# Shaping a minibinder for a MADF domain-containing protein

Our target is a MADF domain-containing protein from Endopterygota, the insects that undergo complete metamorphosis.

Target sequence: MEDDTAWSEEKAFCLIDAYRVREILWNPQNENYFKKNLKQDAWSEIAKLMSMTVEKCNSKIVSLLSSYRREKLKEKKSKGTGKGASETYISRWFAYDALKFLDDRNTPRKRKNTVWIIL

Starting binder, 80 residues: MNAAELEAEIERLKSRLEGLLDRIMYYEALEDANAGSASSAAEASVRSGILERLFRRYHKLERRLNRLEREKAEAEKKNQ

This is the structural model for those sequences.
Amino acid sequence: MEDDTAWSEEKAFCLIDAYRVREILWNPQNENYFKKNLKQDAWSEIAKLMSMTVEKCNSKIVSLLSSYRREKLKEKKSKGTGKGASETYISRWFAYDALKFLDDRNTPRKRKNTVWIIL
Amino acid sequence: MNAAELEAEIERLKSRLEGLLDRIMYYEALEDANAGSASSAAEASVRSGILERLFRRYHKLERRLNRLEREKAEAEKKNQ
């Protein structure tokens, strides 16, 4: 029984890219995000691309998201000191920039209300 | 509440929604990993119940977030 496969950075980038293009897996604004069968189909596609099990792909993404959130928090705290860019924490984690697409996943779209102003 | 107070609460809600999404992903991954096992059938039923509760909680907080976003927009108009 294969216990773990070491994840190279190259493999991790492939996984992240496959995940990113499948919006249904990470964006609750996608109309199908809560439709389990469609998400399972998307994970099966990723597993096929990676020649890995769905479980290993899911598990790695969960781990990457956890690390991303930790690095994002460090960055946010460094900006809260009110100092310039030279004092801002810059993540050296290899996947940080690749996962920035997640920053918008819970931001509601701003609706331009065409509201008549009646006096 | 003024627009600044609403914005702070909105950010707190967004953080909670992110946590729910992570939990949803975790339990979905467990469900996929255990599909088809006889001992996992009972566990799959429990996990499906957990996922259903997580979906309901997410939608509840999402509705609250949408409401606060509308209130913030109204508060900003009143400051015009």

The site spans target helices, which bear Lys36, Lys39, Asn58, Leu65 and Arg69, and target loops, which bear Pro28, Gln29, Tyr33, Phe34 and the stretch from Arg105 to Pro108. All structures and binding effects here are predicted, not measured.

Each mutant is compared with the parent sequence, meaning the best design so far. We begin with a binder that cannot be placed on the target with confidence.

## Where the binder's helices meet the target

Should editing binder Glu18 to Asp and Glu62 to Phe make binding worse? No, predicted binding improves, and this mutant becomes the parent sequence. Asp18, on helix 1, forms a salt bridge with target Arg105 and a hydrogen bond to Asn106. Phe62, on helix 2, rests against target Gln29, Asn106 and Pro108. Aromatic rings often pack well on proline, but either edit could be responsible.

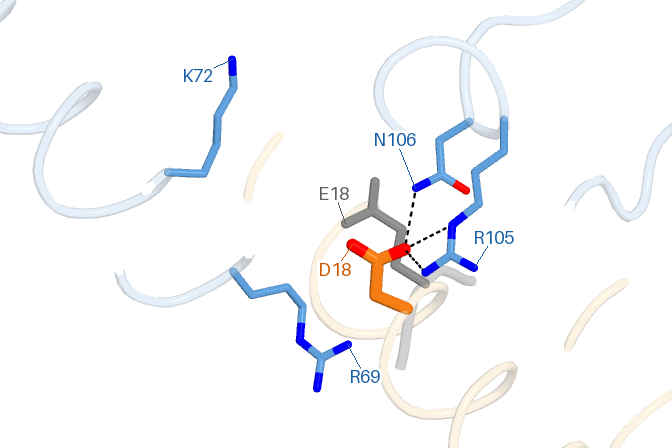
Glu18 to Asp near target Arg69, Arg105 and Asn106, with the old side chain gray, the new one orange and target residues blue. In every panel, a dashed line is a polar contact in that particular model; a bond that most other predictions lack is treated as absent in the text.

Does binding go up, go down or stay flat after Glu28 to Asp on helix 1 and Glu69 to Gln on helix 2? Down, in the prediction, so we keep neither. Glu28 pairs with target Lys39 and Glu69 lies against target Pro108, whereas the mutant has no reliable placement. A shorter acid may struggle to reach the lysine, though the other edit could also matter.

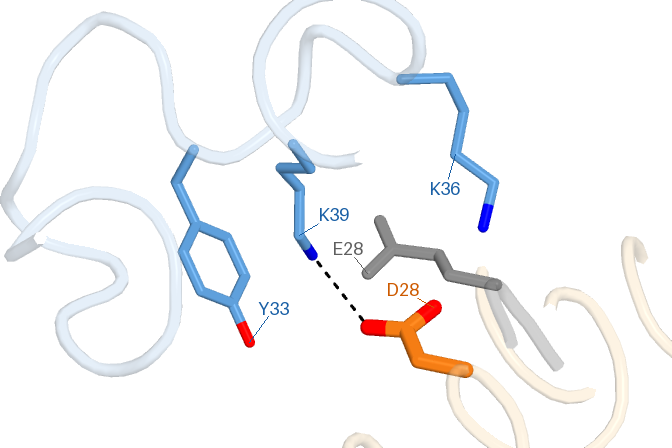
Glu28 to Asp, with target Tyr33, Lys36 and Lys39.

Do Phe55 to Tyr and His59 to Lys, both on helix 2, favor or disfavor binding? They strongly favor predicted binding, and both join the parent sequence. Each position touches target Phe34 before and after. The edits add a hydroxyl and a flexible, positively charged side chain, but the contacts do not explain so large a gain.

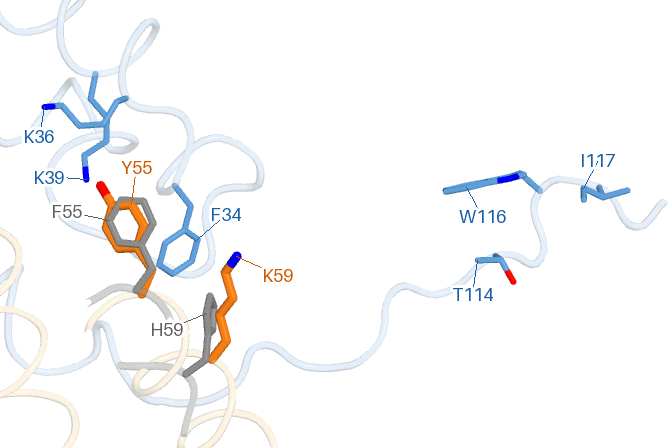
Phe55 to Tyr and His59 to Lys, with target residues including Phe34, Lys36 and Lys39.

What do we expect from Phe62 to His? Probably much weaker binding, so Phe stays. The phenyl ring sits against target Gln29, Asn106 and Pro108, while histidine only grazes Gln29 and Asn106 and leaves the proline. This patch appears to prefer the larger, nonpolar ring.

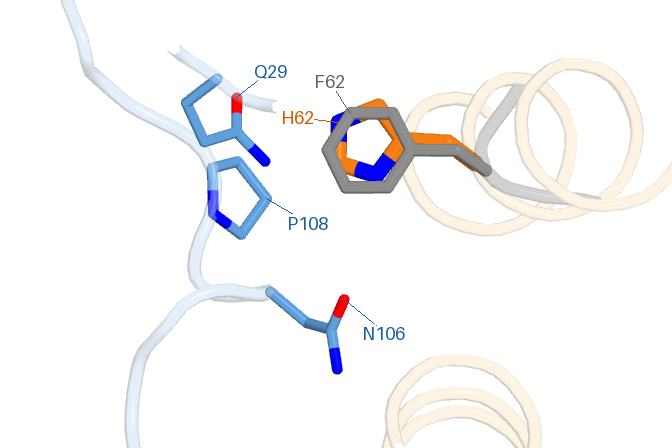
Phe62 to His, with target Gln29, Asn106 and Pro108.

Should Lys59 to Trp with Phe62 to Leu bind worse than the parent sequence? Yes, far worse by prediction, and we discard both. Lys59 leans on target Phe34 and Phe62 covers the patch around target Pro108, but the mutant finds no dependable pose. Tryptophan may be too bulky, or leucine may lack the necessary flat face.

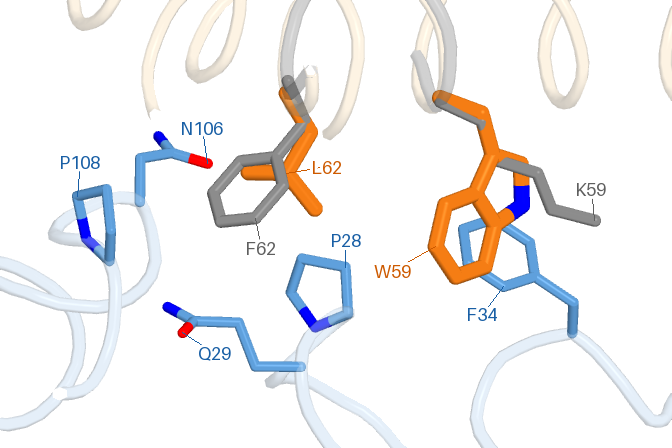
Lys59 to Trp and Phe62 to Leu, laid onto the parent's pose near target Gln29, Phe34 and Pro108.

Is binding up, down or flat after Asp18 to Gln and Tyr55 to Phe? Computed binding is sharply down, and the parent sequence stands. Asp18 engages target Arg105 and Asn106, and Tyr55 touches target Phe34, whereas the mutant cannot be confidently placed. The missing charge, the missing hydroxyl or both could be the cause.

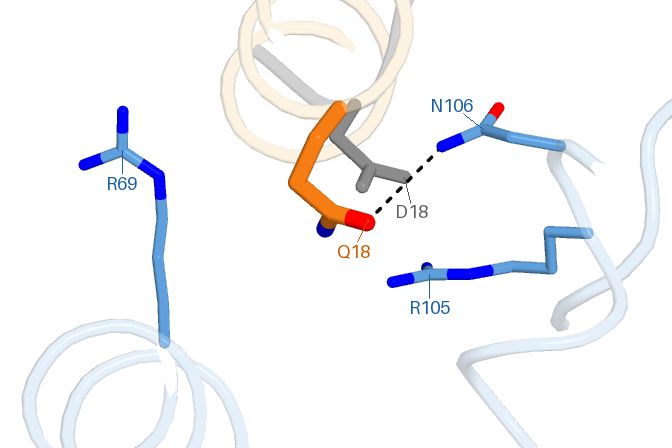
Asp18 to Gln, with target Arg69, Arg105 and Asn106.

## Target Lys39 and the loop around Asn106

Does binder Glu28 to Gln help or hinder binding? It greatly hinders modelled binding, so we retain Glu. The salt bridge with target Lys39 dwindles to a glancing touch. Elsewhere, binder Leu21 loses target Tyr33, and binder Met25 loses target Ile61. Because glutamine has roughly the same length, we can infer that the charge matters.

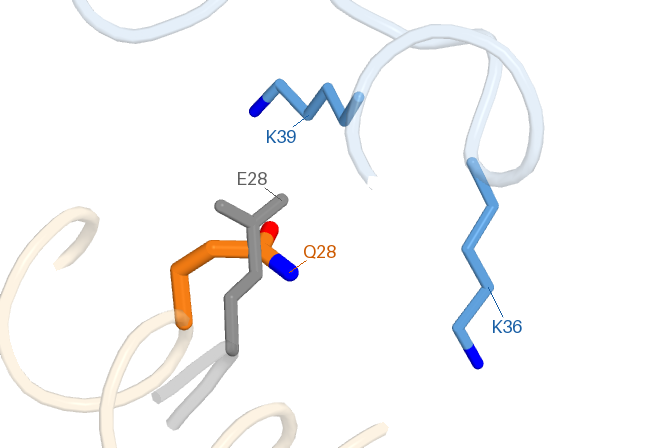
Glu28 to Gln, with target Lys36 and Lys39.

What is the likely effect of Lys14 to Leu and Ala35 to Asn, both on helix 1? Predicted binding is greatly diminished, and neither is kept. Lys14 brushes target Asn106 and Thr107, while leucine brushes only Asn106. Position 35 makes no lasting contact in either form. Such faint contacts leave the loss unexplained.

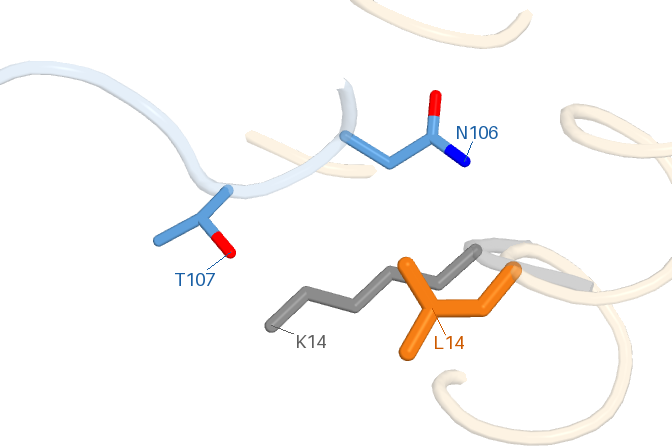
Lys14 to Leu, with target Asn106 and Thr107.

Would Lys14 to Gln with Phe62 to Arg weaken binding? Yes, the predicted loss is large, so the parent sequence remains. Gln14 settles more closely on target Asn106, and Arg62 trades the ring's packing for a hydrogen bond to the backbone of target Arg105. However, binder Leu17 and Tyr58 let go of target Asn106, and binder Asn66 leaves target Pro108. The new contacts seem a poor exchange for that wider fit.

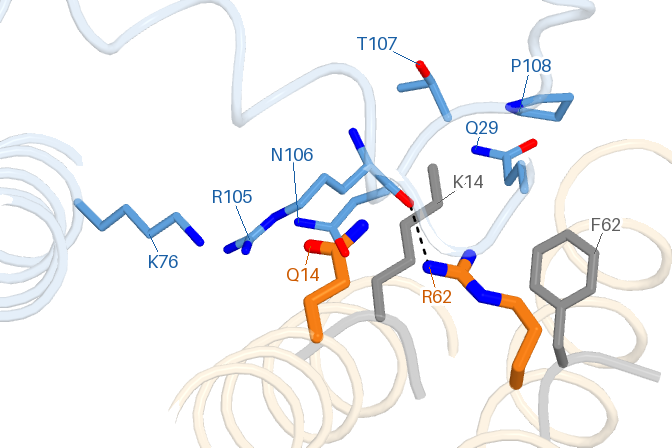
Lys14 to Gln and Phe62 to Arg, near target Gln29 and Arg105 through Pro108.

## Along the target helix from Glu55 to Arg69

Which way, if any, does binding move after binder Ala29 to Glu on helix 1 and Tyr58 to Arg on helix 2? Far down, as computed, and we drop both. Ala29 fits against target Asn58, while Tyr58 lies on target Pro28 and hydrogen bonds to Asn106. The mutant has no convincing pose, perhaps because glutamate crowds a tight space or arginine cannot replace the ring.

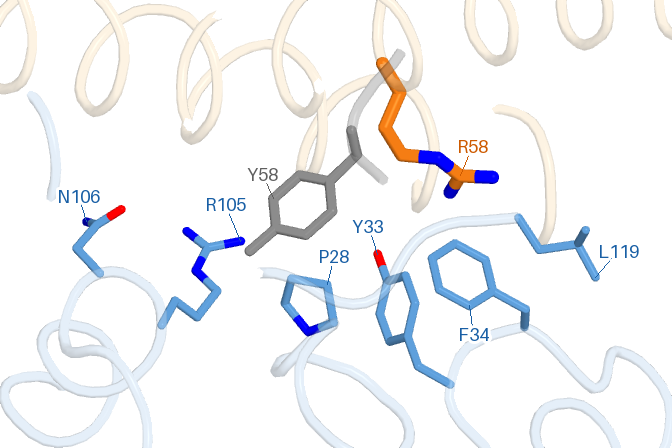
Tyr58 to Arg, near target Pro28, Tyr33, Phe34 and Asn106.

Does Ala33 to Arg, on helix 1, favor or disfavor binding? Neither: predicted binding is about the same, and Ala stays. Alanine has no steady partner here, whereas arginine forms a salt bridge with target Glu55. Binder Arg63 also picks up target Trp116, Ile117 and Leu119. The cost of ordering side chains and displacing water may cancel these additions.

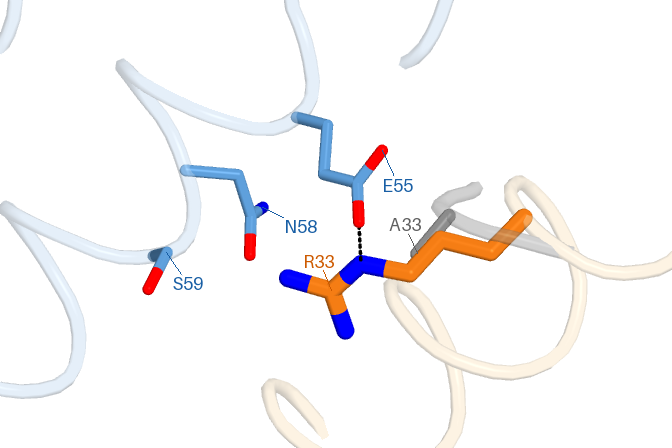
Ala33 to Arg, with target Glu55, Asn58 and Ser59.

What should follow from Asp22 to Glu on helix 1? Probably diminished binding, so we keep Asp. Aspartate bridges target Arg69 and Arg105, but glutamate holds only Arg69. Although binder Lys14 gains packing on target Asn106, binder Leu21 and Ile24 lose target Tyr33, and binder Met25 loses target Ile61. With charge unchanged, the extra length presumably disturbs the fit.

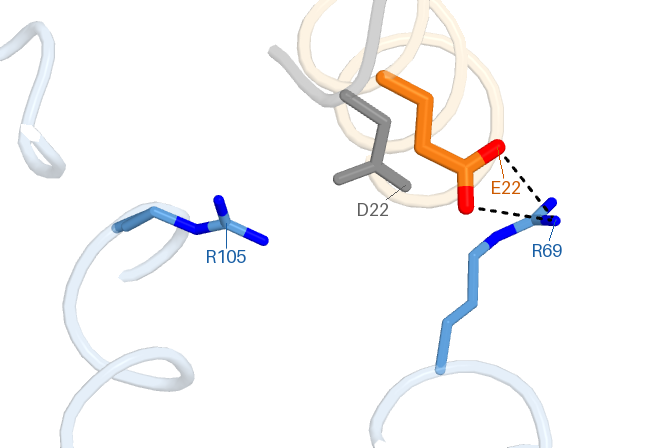
Asp22 to Glu, with target Arg69 and Arg105.

Should Met25 to Glu, also on helix 1, bind worse than the parent sequence? No, it is predicted to bind far better, and we carry it forward. Methionine nestles among target Tyr19, Trp43, Ile61, Val62 and Leu65. Glutamate retains only Leu65 from that group, but forms salt bridges with target Arg69 and Arg105.

The neighbors adjust too. Binder Asp18 switches from target Arg105 and Asn106 to Arg69, binder Asp32 gains target Val54 and Asn58, and binder Ile24 leaves target Tyr33. Putting a charge beside hydrophobic residues is usually costly, but here the arginines seem to more than repay it.

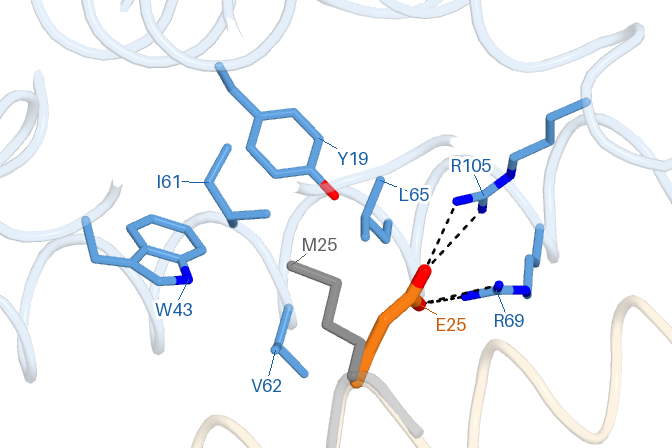
Met25 to Glu, near target Tyr19, Trp43, Leu65, Arg69 and Arg105.

## Around the rim of the interface

Does binding rise, fall or hold after Gly36 to Ala in the binder's loop and Asn66 to Lys on helix 2? It holds about level in the prediction, and the parent sequence is unchanged. Position 36 has no persistent target contact either way, and lysine touches target Pro108 as asparagine does, suggesting some tolerance there.

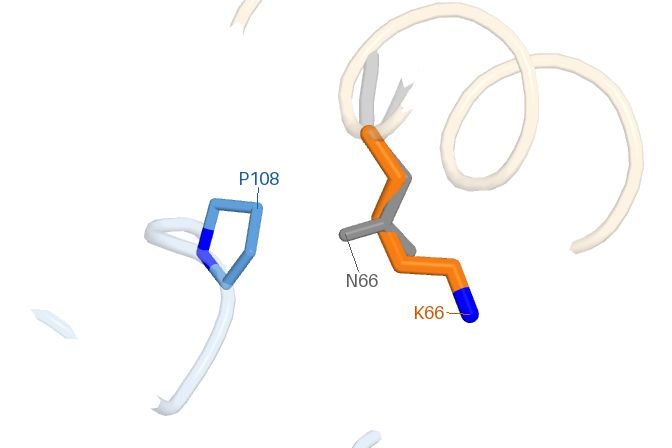
Asn66 to Lys, with target Pro108.

Does Lys14 to Leu, now on its own, favor or disfavor binding? It strongly disfavors predicted binding, so Lys stays. In this parent sequence, Lys14 lies against target Thr107 and hydrogen bonds to it. Leucine merely skims target Leu73, the pose shifts, and binder Leu21, Ala29 and Asp32 lose their packing on target Tyr33, Asn58 and Val54, respectively. The lysine may help position the whole helix.

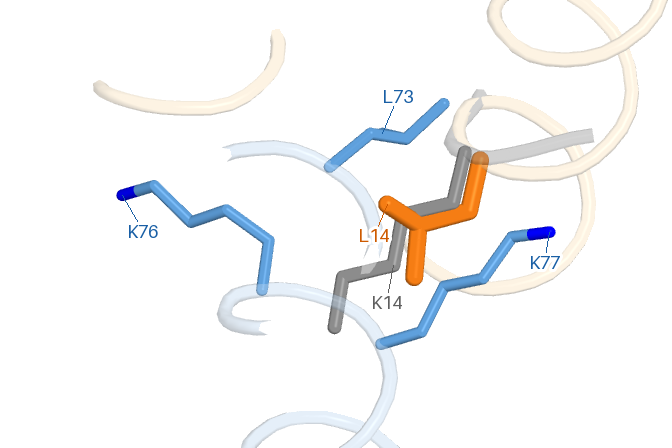
Lys14 to Leu, with the parent laid onto the mutant's pose near target Leu73, Lys76 and Lys77.

What do we expect from Leu20 to Thr and Tyr27 to Trp on helix 1? Much weaker binding is predicted, and we take neither. The original residues have no steady contact with the target, yet the mutant cannot be reliably placed. Contacts offer no explanation, although the binder's own fold might suffer, since threonine suits helices less well than leucine.

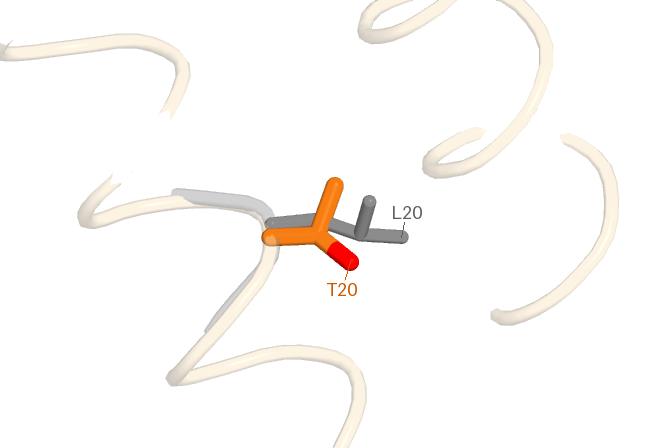
Leu20 to Thr, laid onto the parent's pose, with no target residue near enough to draw.

Should Glu31 to Asp on helix 1 with Glu69 to Ile on helix 2 make binding worse? Yes, modelled binding falls, so both glutamates remain. Asp31 preserves the salt bridge with target Lys36, and Ile69 still touches target Pro108, but binder Tyr55 loses its packing on that lysine. The shorter acid may draw Lys36 aside, though we cannot separate the edits.

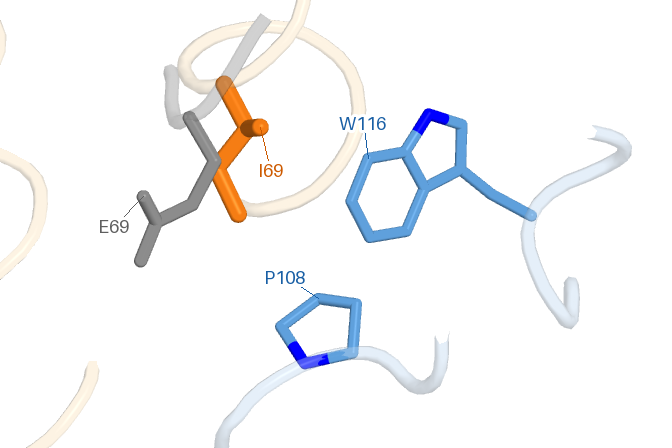
Glu69 to Ile, with target Pro108 and Trp116.

Is binding up, down or flat after Glu52 to Leu on helix 2? Steeply down, by prediction, and Glu stays. The glutamate only just reaches target Lys36, yet with leucine no trustworthy pose emerges. That light contact hardly accounts for the loss, though longer-range attraction to the target's lysines may contribute.

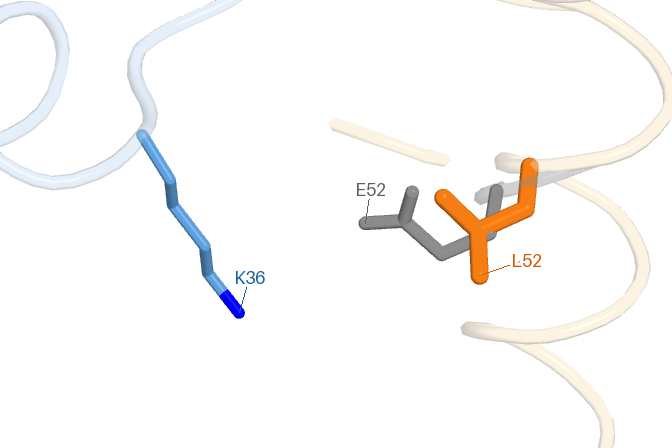
Glu52 to Leu, with target Lys36.

## The interface as a whole

The best design carries Glu18 to Asp, Met25 to Glu, Phe55 to Tyr, His59 to Lys and Glu62 to Phe. Its interface is confidently modelled, and it is predicted to bind far better than the starting binder.

Final sequence: MNAAELEAEIERLKSRLDGLLDRIEYYEALEDANAGSASSAAEASVRSGILERLYRRYKKLFRRLNRLEREKAEAEKKNQ

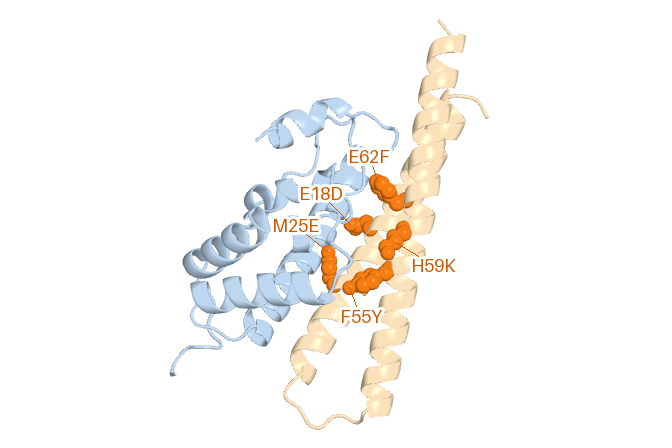
The final complex, with the target pale blue, the binder pale orange and side chains that differ from the start as orange spheres.

So what does this target want? On binder helix 1, the predictions favor acids facing the target's positive charges: Asp18, Asp22 and Glu25 around Arg69 and Arg105, Glu28 at Lys39, and Glu31 at Lys36. Single edits give the clearest support to a short acid at 22, glutamate over methionine at 25, and a negative charge at 28. They also favor lysine over leucine at 14, beside target Thr107.

On binder helix 2, the predictions favor aromatic rings against the target's loops, most clearly Phe62 on Gln29, Asn106 and Pro108. Binder Tyr55, Tyr58 and Lys59 gather around target Phe34, though their individual contributions are not isolated.

The predictions argue against removing the charge at binder positions 14, 28 or 52, replacing Phe62 with a polar residue, or treating Asp and Glu as interchangeable. They also give us reason for care with residues that scarcely meet the target, and for doubting that an added salt bridge is always a gain.